The target was Immunity protein 50 from Enterobacterales.

Target sequence: MFEIKNDDALFRFSFIERIEEPEDRRQDLIMCWLEVAGSGISLECECEFSLFDLEEFRDKLRHFYQSLAANQAVPPIVYAPRTNTFQCDIRHAADADVIGFNFKITPNMLTRWTVEGGTLIDQSYFPDLIWGIDSILAN

Starting minibinder sequence: MEIEEKKAALARVLEENKIDAEKFQKLIDRLVERNPDKSEDQLVYLLKTMLKKFKHAAKKNGTSVEVELWKFMVELFREQ

This is the structural model for those sequences.
Amino acid sequence: MFEIKNDDALFRFSFIERIEEPEDRRQDLIMCWLEVAGSGISLECECEFSLFDLEEFRDKLRHFYQSLAANQAVPPIVYAPRTNTFQCDIRHAADADVIGFNFKITPNMLTRWTVEGGTLIDQSYFPDLIWGIDSILAN
Amino acid sequence: MEIEEKKAALARVLEENKIDAEKFQKLIDRLVERNPDKSEDQLVYLLKTMLKKFKHAAKKNGTSVEVELWKFMVELFREQ
Repeated sequence: MFEIKNDDALFRFSFIERIEEPEDRRQDLIMCWLEVAGSGISLECECEFSLFDLEEFRDKLRHFYQSLAANQAVPPIVYAPRTNTFQCDIRHAADADVIGFNFKITPNMLTRWTVEGGTLIDQSYFPDLIWGIDSILAN
Repeated sequence: MEIEEKKAALARVLEENKIDAEKFQKLIDRLVERNPDKSEDQLVYLLKTMLKKFKHAAKKNGTSVEVELWKFMVELFREQ
């Protein structure tokens, strides 16, 4: 699973099911269970990705991590998959050791509810985050 | 104009999936109303994604896509 867990926050999504798209495998629907908690807020909902969009997120995380490891300036990840439930922004602060993970969750596109939050992470989170997505993609 | 074009595109997606768009006019209206910054193509994608989920649920429950969509709409609008 993809999981960020620290003293301030929990953010994770885990595999539920893959719904195949017969004409185009890249549009297979990857259904996940999203859990977010922190600061007195708790949210659980289904979150879906196309196979293409989830692979793109994994690839963006890899490139960001590789650039950090090479001590290179790296542009933010701005991730807004077409399925719309989950969006995030991952950016390196001026302090080389601090990375902001900021998210926006729209549990249902037909309601007026969104949940936005964020937490701070560091470079050491990335191998497990990338592995978590790879594990979801292996299903 | 732009709003009506978006609604027409969404209605076509429903009809292409053998769903009576007139029965689900509230769904079409709500999608456009709640997503003013989304293009026609994005709205079409979101509706197609929703229909994939309800096709899968219909198979699992032994029902139809229209029944699953209707259940969702009843629950959603009950809270108004």

All structures and binding outcomes described here were predicted computationally, not measured.

## Variant 1

In the starting binder, the first incumbent, the replacements were Tyr45 to Phe, Lys53 to Gln and Leu76 to Val. Tyr45 had hydrogen-bonded to target Gln27, Lys53 had formed salt bridges with target Glu46 and Glu48, and Leu76 had touched target Leu110. Upon replacement, the complex was predicted to form less readily. Packing persisted, so losing the hydrogen bond and salt bridges was the likely cause.

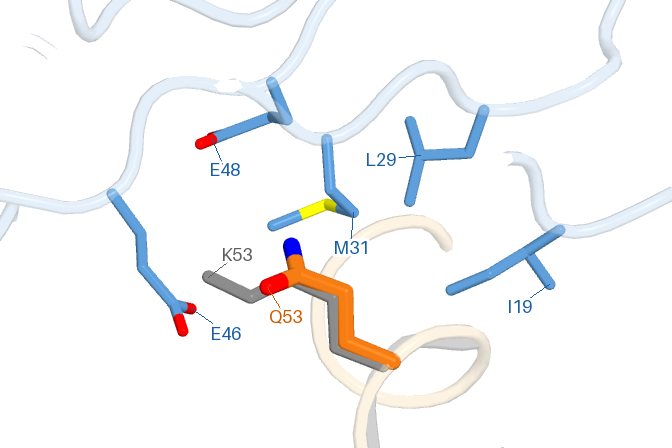
Binder Lys53 (old side chain, gray) to Gln (new, orange), near target Met31, Glu46 and Glu48 (blue). In every panel, a dashed line is a polar contact in that particular model; the text counts only contacts that most of the models share.

## Variant 2

This variant changed Leu46 to Phe, Val67 to Ala and Phe72 to Lys. Leu46 had rested against target Thr83 and Met109, and Phe72 against target Leu110; Val67 had no steady contact. The modelled binder was about as potent at binding as the incumbent, which was retained. Phe46 kept only target Met109 and Lys72 grazed target Asn108, but binder Asn35 and Lys38 gained packing against that methionine, perhaps compensating.

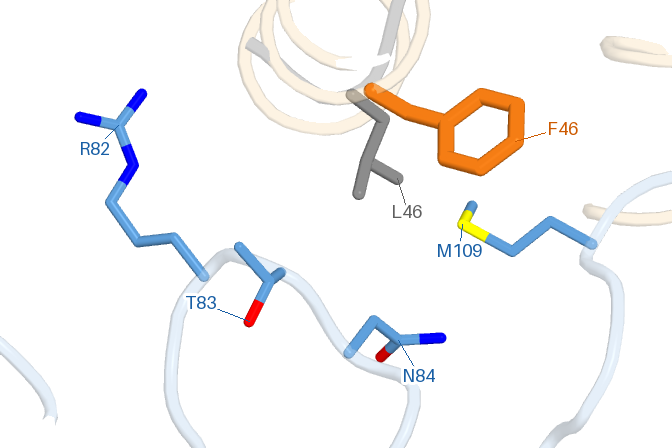
Binder Leu46 to Phe, near target Thr83 and Met109.

## Variant 3

Leu31 to Trp, Leu46 to Gln and His56 to Arg were combined. Both leucines had touched target Met109, and His56 had hydrogen-bonded to target Glu17. The predicted interaction was weakened. Arg56 formed salt bridges with target Glu17 and Glu46, but losses at target Thr83, Met109, Leu110 and Arg112, mostly by unchanged binder residues, apparently outweighed them.

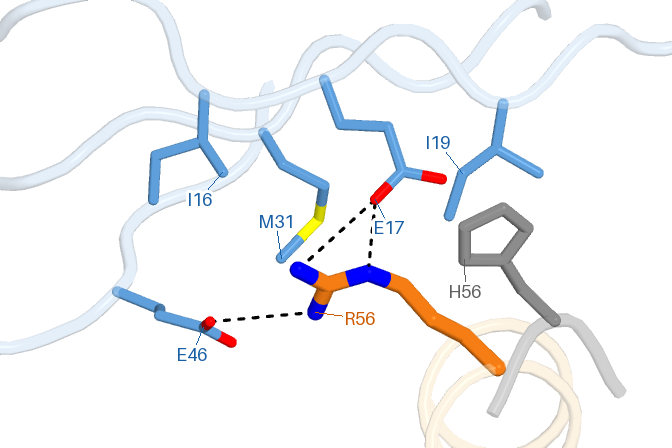
Binder His56 to Arg, near target Glu17, Ile19 and Glu46.

## Variant 4

The replacements were Gln42 to Tyr, Tyr45 to Arg and His56 to Lys. Gln42 had lacked a steady partner, while Tyr45 had lain against target Arg82 and Thr83, and His56 against target Glu17 and Ile19. The complex was predicted to form far less readily. No reliable binding geometry emerged, leaving repulsion between binder Arg45 and target Arg82 only a conjecture.

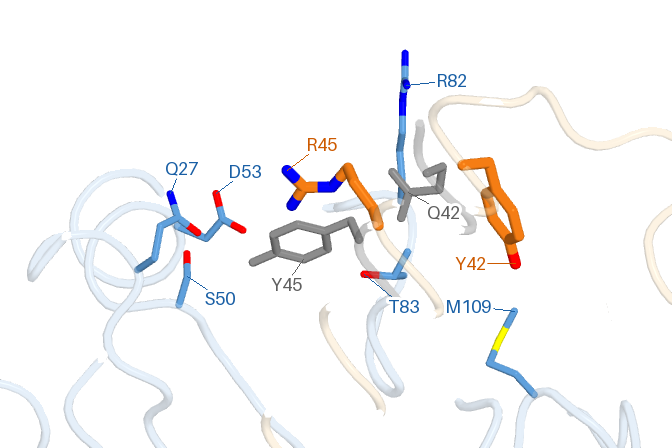
Binder Tyr45 to Arg and Gln42 to Tyr, near target Gln27 and Arg82.

## Variant 5

Tyr45 to Ala, Phe72 to Pro and Leu76 to Trp altered the tyrosine beside target Arg82 and two residues adjoining target Leu110. The prediction was a much less potent binder than the incumbent. It could not be placed with confidence; proline may have disrupted its fourth helix, compounding loss of the tyrosine ring.

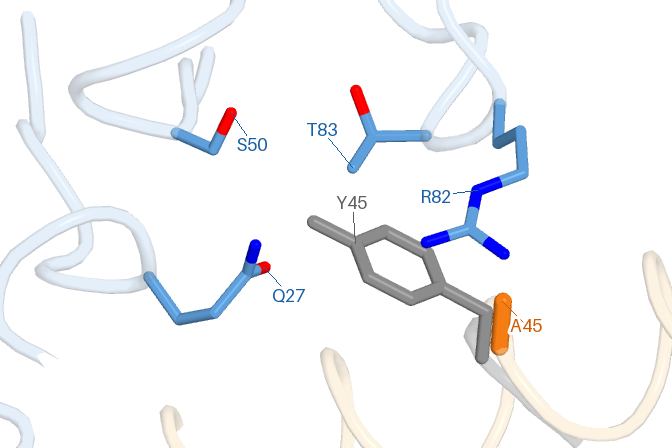
Binder Tyr45 to Ala, near target Gln27, Arg82 and Thr83.

## Variant 6

This variant carried Tyr45 to Gln, Met50 to Leu and Lys52 to Asn. Tyr45 and Lys52 had hydrogen-bonded to target Gln27, Lys52 had also paired with target Glu21, and Met50 had brushed target Met109 and Leu110. The computed interaction was greatly weakened. No dependable pose was obtained, though the shorter residues at 45 and 52 plausibly could not reach the former partners.

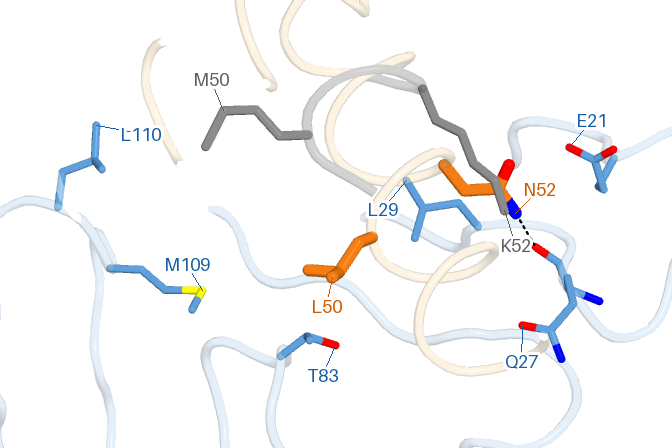
Binder Lys52 to Asn and Met50 to Leu, near target Glu21, Gln27 and Met109.

## Variant 7

Gln42 to Glu, at a position without steady contacts, accompanied Leu46 to Pro and Thr49 to Phe. Leu46 had touched target Thr83 and Met109, and Thr49 target Leu29. Upon these replacements, the modelled complex formed far less readily. Its arrangement was uncertain; proline, lacking a backbone amide hydrogen, may have distorted the binder's third helix.

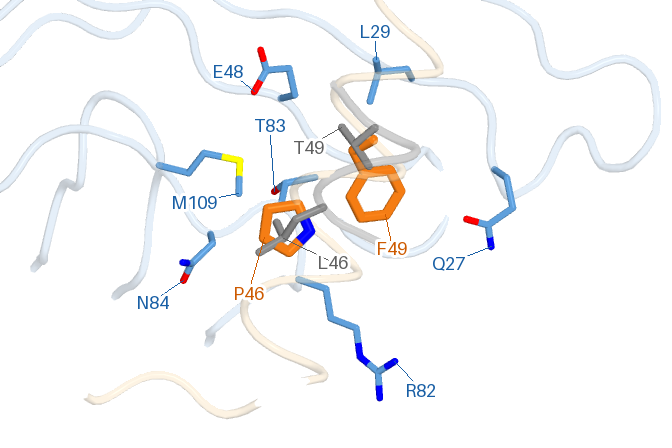
Binder Leu46 to Pro and Thr49 to Phe, near target Leu29, Thr83 and Met109.

## Variant 8

Gln42 to Glu recurred, with Lys52 to Ala and His56 to Asp. Lys52 and His56 had engaged target Glu21 and Glu17, respectively. The binder was predicted to bind less potently. Glu42 found no steady partner, Ala52 lost the salt bridge, and Asp56 sat near the like-charged target Glu17, suggesting a poorer match to this acidic surface.

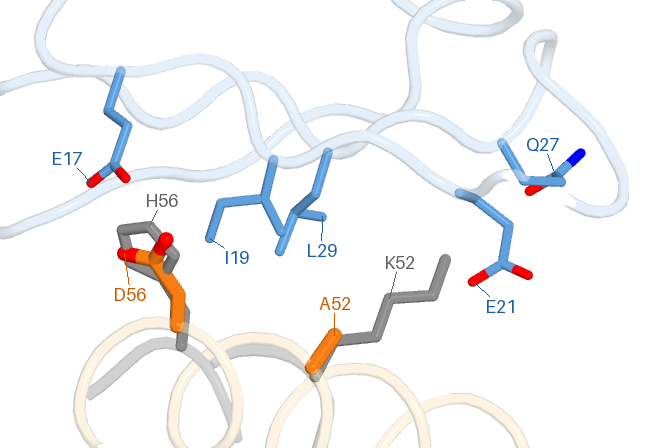
Binder His56 to Asp and Lys52 to Ala, near target Glu17 and Glu21.

## Variant 9

The replacements were Arg30 to Met, Thr49 to Arg and Met50 to Ile. Arg30 and, marginally, Met50 had touched target Leu110, while Thr49 had met target Leu29. The predicted interaction was severely weakened. Met30 and Arg49 made only glancing contacts, and Ile50 no steady ones. Packing against target Thr83, Met109 and Leu110 diminished elsewhere, possibly because the long arginine displaced the binder.

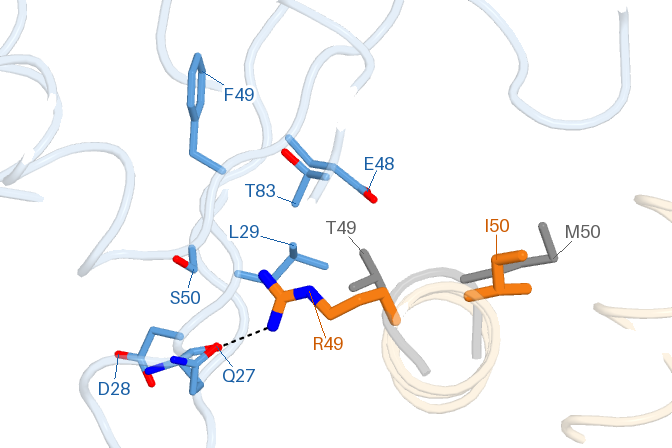
Binder Thr49 to Arg and Met50 to Ile, near target Leu29, Glu48 and Thr83.

## Variant 10

Gln25 to Glu, Arg30 to Ala and Arg34 to Ala altered the binder's second helix. Gln25 had no steady contact, Arg30 had touched target Leu110, and Arg34 had abutted target Arg112. The complex was predicted to form more readily, and this variant became the incumbent. Both alanines and binder Met50 nestled against target Leu110, with Ala34 also reaching target Thr111. Relief of repulsion between arginines probably contributed, although no replacement was tested alone.

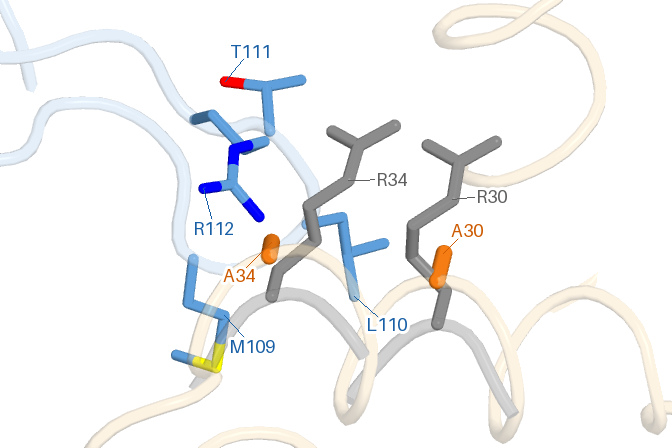
Binder Arg34 to Ala and Arg30 to Ala, near target Leu110, Thr111 and Arg112.

## Variant 11

This variant added Asn35 to Met, Met73 to Phe and Leu76 to Phe. Asn35 had hydrogen-bonded to the target Met109 backbone, Leu76 had touched target Leu110, and Met73 had no steady partner. Computed binding was less potent than the incumbent's. Met35 and Phe76 touched the same neighbours, but the hydrogen bond vanished and binder Ala30, Ala34 and Met50 lost packing, which likely explained the decline.

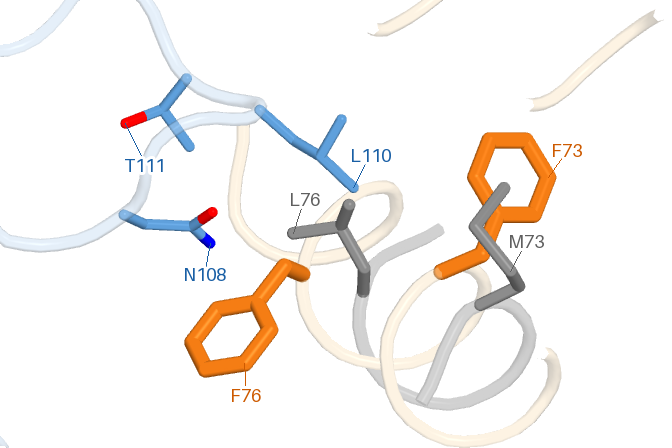
Binder Leu76 to Phe and Met73 to Phe, near target Asn108 and Leu110.

## Variant 12

Gln42 to Asp, His56 to Asn and Leu76 to Ser were combined. Gln42 had no steady contact, His56 had engaged target Glu17 and Ile19, and Leu76 target Leu110. The predicted interaction was greatly strengthened, making this variant the incumbent. Asp42 formed a salt bridge with target Arg82, which also hydrogen-bonded to the binder's Asp41 backbone. Ser76 gained a hydrogen bond to target Asn108, while Asn56 preserved that to target Glu17. These short polar side chains probably matched their partners better, though individual contributions were unresolved.

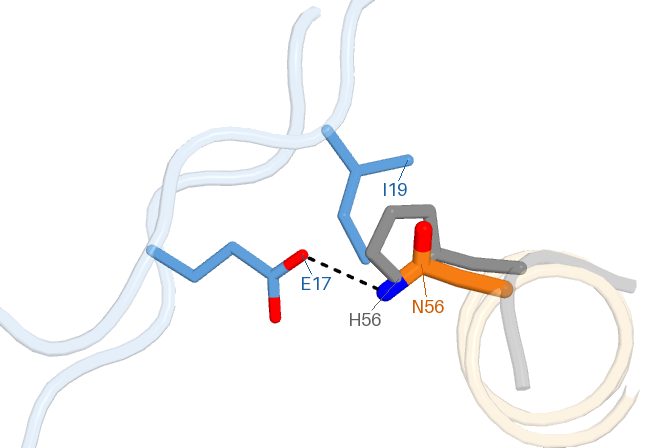
Binder His56 to Asn, near target Glu17 and Ile19.

## Variant 13

The replacements were Glu33 to Ala, Thr49 to Val and Lys52 to Arg. Glu33 had grazed target Arg112, Thr49 had touched target Leu29, and Lys52 had paired with target Glu21. The modelled complex formed about as readily, and the incumbent stood. Val49 kept the packing and Arg52 the salt bridge, suggesting both were conservative changes. New hydrogen bonds to target Ile19 and Arg112 brought no evident net gain.

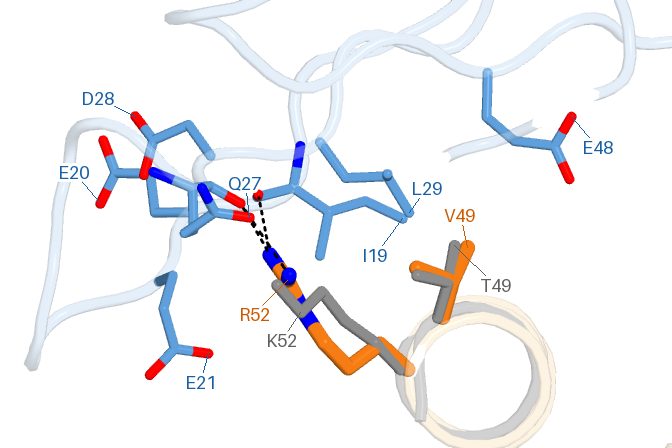
Binder Lys52 to Arg and Thr49 to Val, near target Ile19, Glu21 and Leu29.

## Variant 14

This variant carried Leu46 to Met, Phe54 to Tyr and Ser76 to Leu. Leu46 had adjoined target Thr83 and Met109, Phe54 had no steady contact, and Ser76 had hydrogen-bonded to target Asn108. The changes were predicted to render the binder less potent. Met46 exchanged target Thr83 for Asn84. Binder Leu76 and Phe72 no longer engaged target Asn108, a plausible cause.

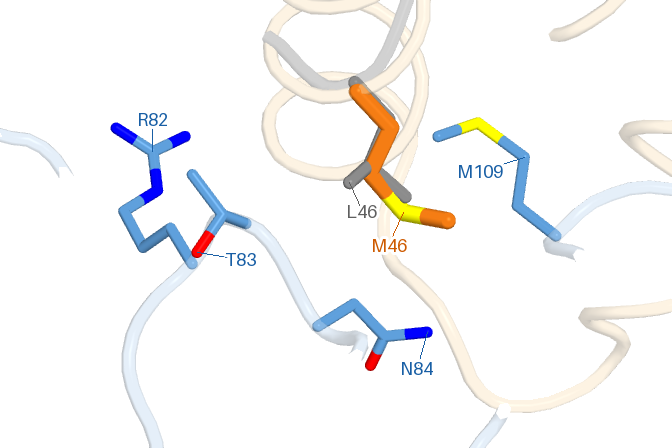
Binder Leu46 to Met, near target Thr83, Asn84 and Met109.

## Variant 15

Asp42 to Ser, Tyr45 to Val and Thr49 to Leu altered residues contacting target Arg82, Gln27 and Leu29, respectively. The computed interaction was weakened. Val45 still touched target Arg82, and Leu49 shifted to target Thr83. Loss of the polar bonds to target Arg82 and Gln27 probably contributed.

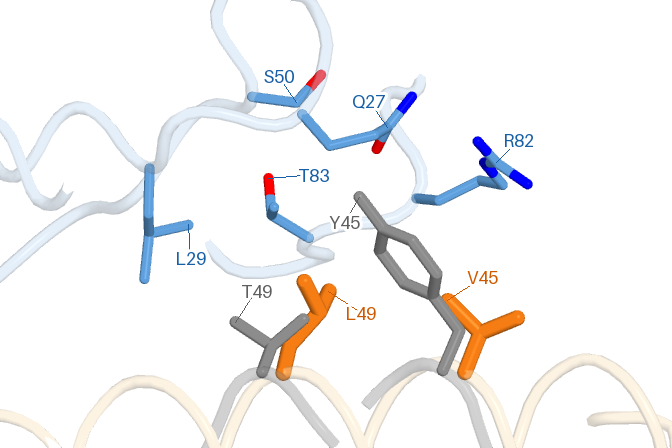
Binder Tyr45 to Val and Thr49 to Leu, near target Gln27, Leu29 and Arg82.

## Variant 16

Ala30 to Gln, Asn35 to Ile and Gln80 to Ser were combined. The original residues had contacted target Leu110, the Met109 backbone and Thr111, respectively. The complex was expected to form less readily. Gln30 gained a hydrogen bond to the target Leu110 backbone, apparently too little to offset losing binder Asn35's hydrogen bond and Ala34's packing.

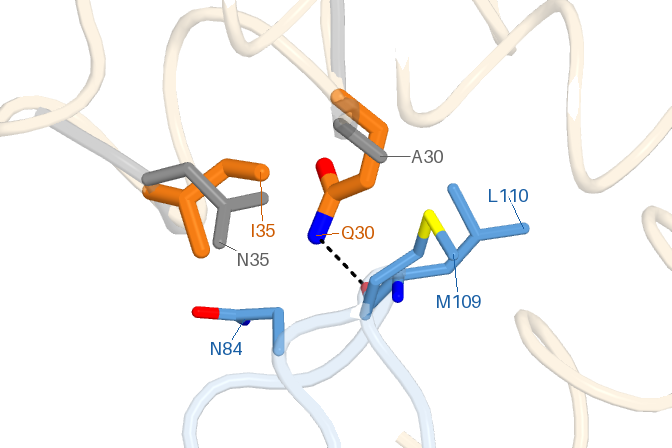
Binder Ala30 to Gln and Asn35 to Ile, near target Met109 and Leu110.

## Variant 17

The replacements were Ala34 to Asn, Lys53 to Arg and Phe72 to Lys. Ala34 and Phe72 had flanked target Leu110, and Lys53 had paired with target Glu46 and Glu48. Predicted binding potency roughly equalled that of the incumbent, which was kept. Asn34 hydrogen-bonded to target Leu110 and Arg112, Arg53 retained the salt bridges, and Lys72 still touched target Leu110, so the essential chemistry seemed intact.

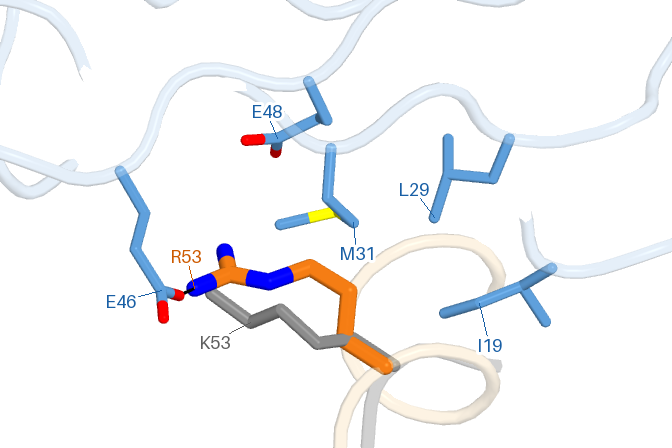
Binder Lys53 to Arg, near target Met31, Glu46 and Glu48.

## Final design and target preferences

Variant 12 was the best overall, with far better predicted binding than the start. It carried Gln25 to Glu, Arg30 to Ala, Arg34 to Ala, Gln42 to Asp, His56 to Asn and Leu76 to Ser.

Final sequence: MEIEEKKAALARVLEENKIDAEKFEKLIDALVEANPDKSEDDLVYLLKTMLKKFKNAAKKNGTSVEVELWKFMVESFREQ

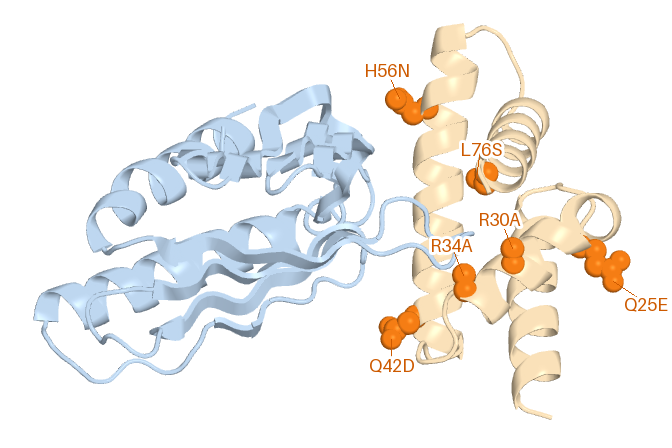
The final complex, with the target pale blue, the binder pale orange and side chains differing from the start as orange spheres.

Because replacements came in groups, preferences at single positions remained inferences. On the binder's third helix, the predictions favored Asp42 opposite target Arg82, Tyr45 spanning target Gln27, Arg82 and Thr83, a hydrophobic residue at 46, and compact Thr or Val at 49. The target's glutamates were best matched by Lys or Arg at 52 and 53 and neutral, hydrogen-bonding Asn at 56.

Around the target's Asn108 to Arg112 loop, the predictions favored hydrophobic packing from binder Leu27 and Leu31, small uncharged residues at 30 and 34, and hydrogen bonds from Asn35 and Ser76. They disfavored helical prolines, bulky residues at 49, positive charge at 34, negative charge at 56, and removal of Tyr45 or Asn35.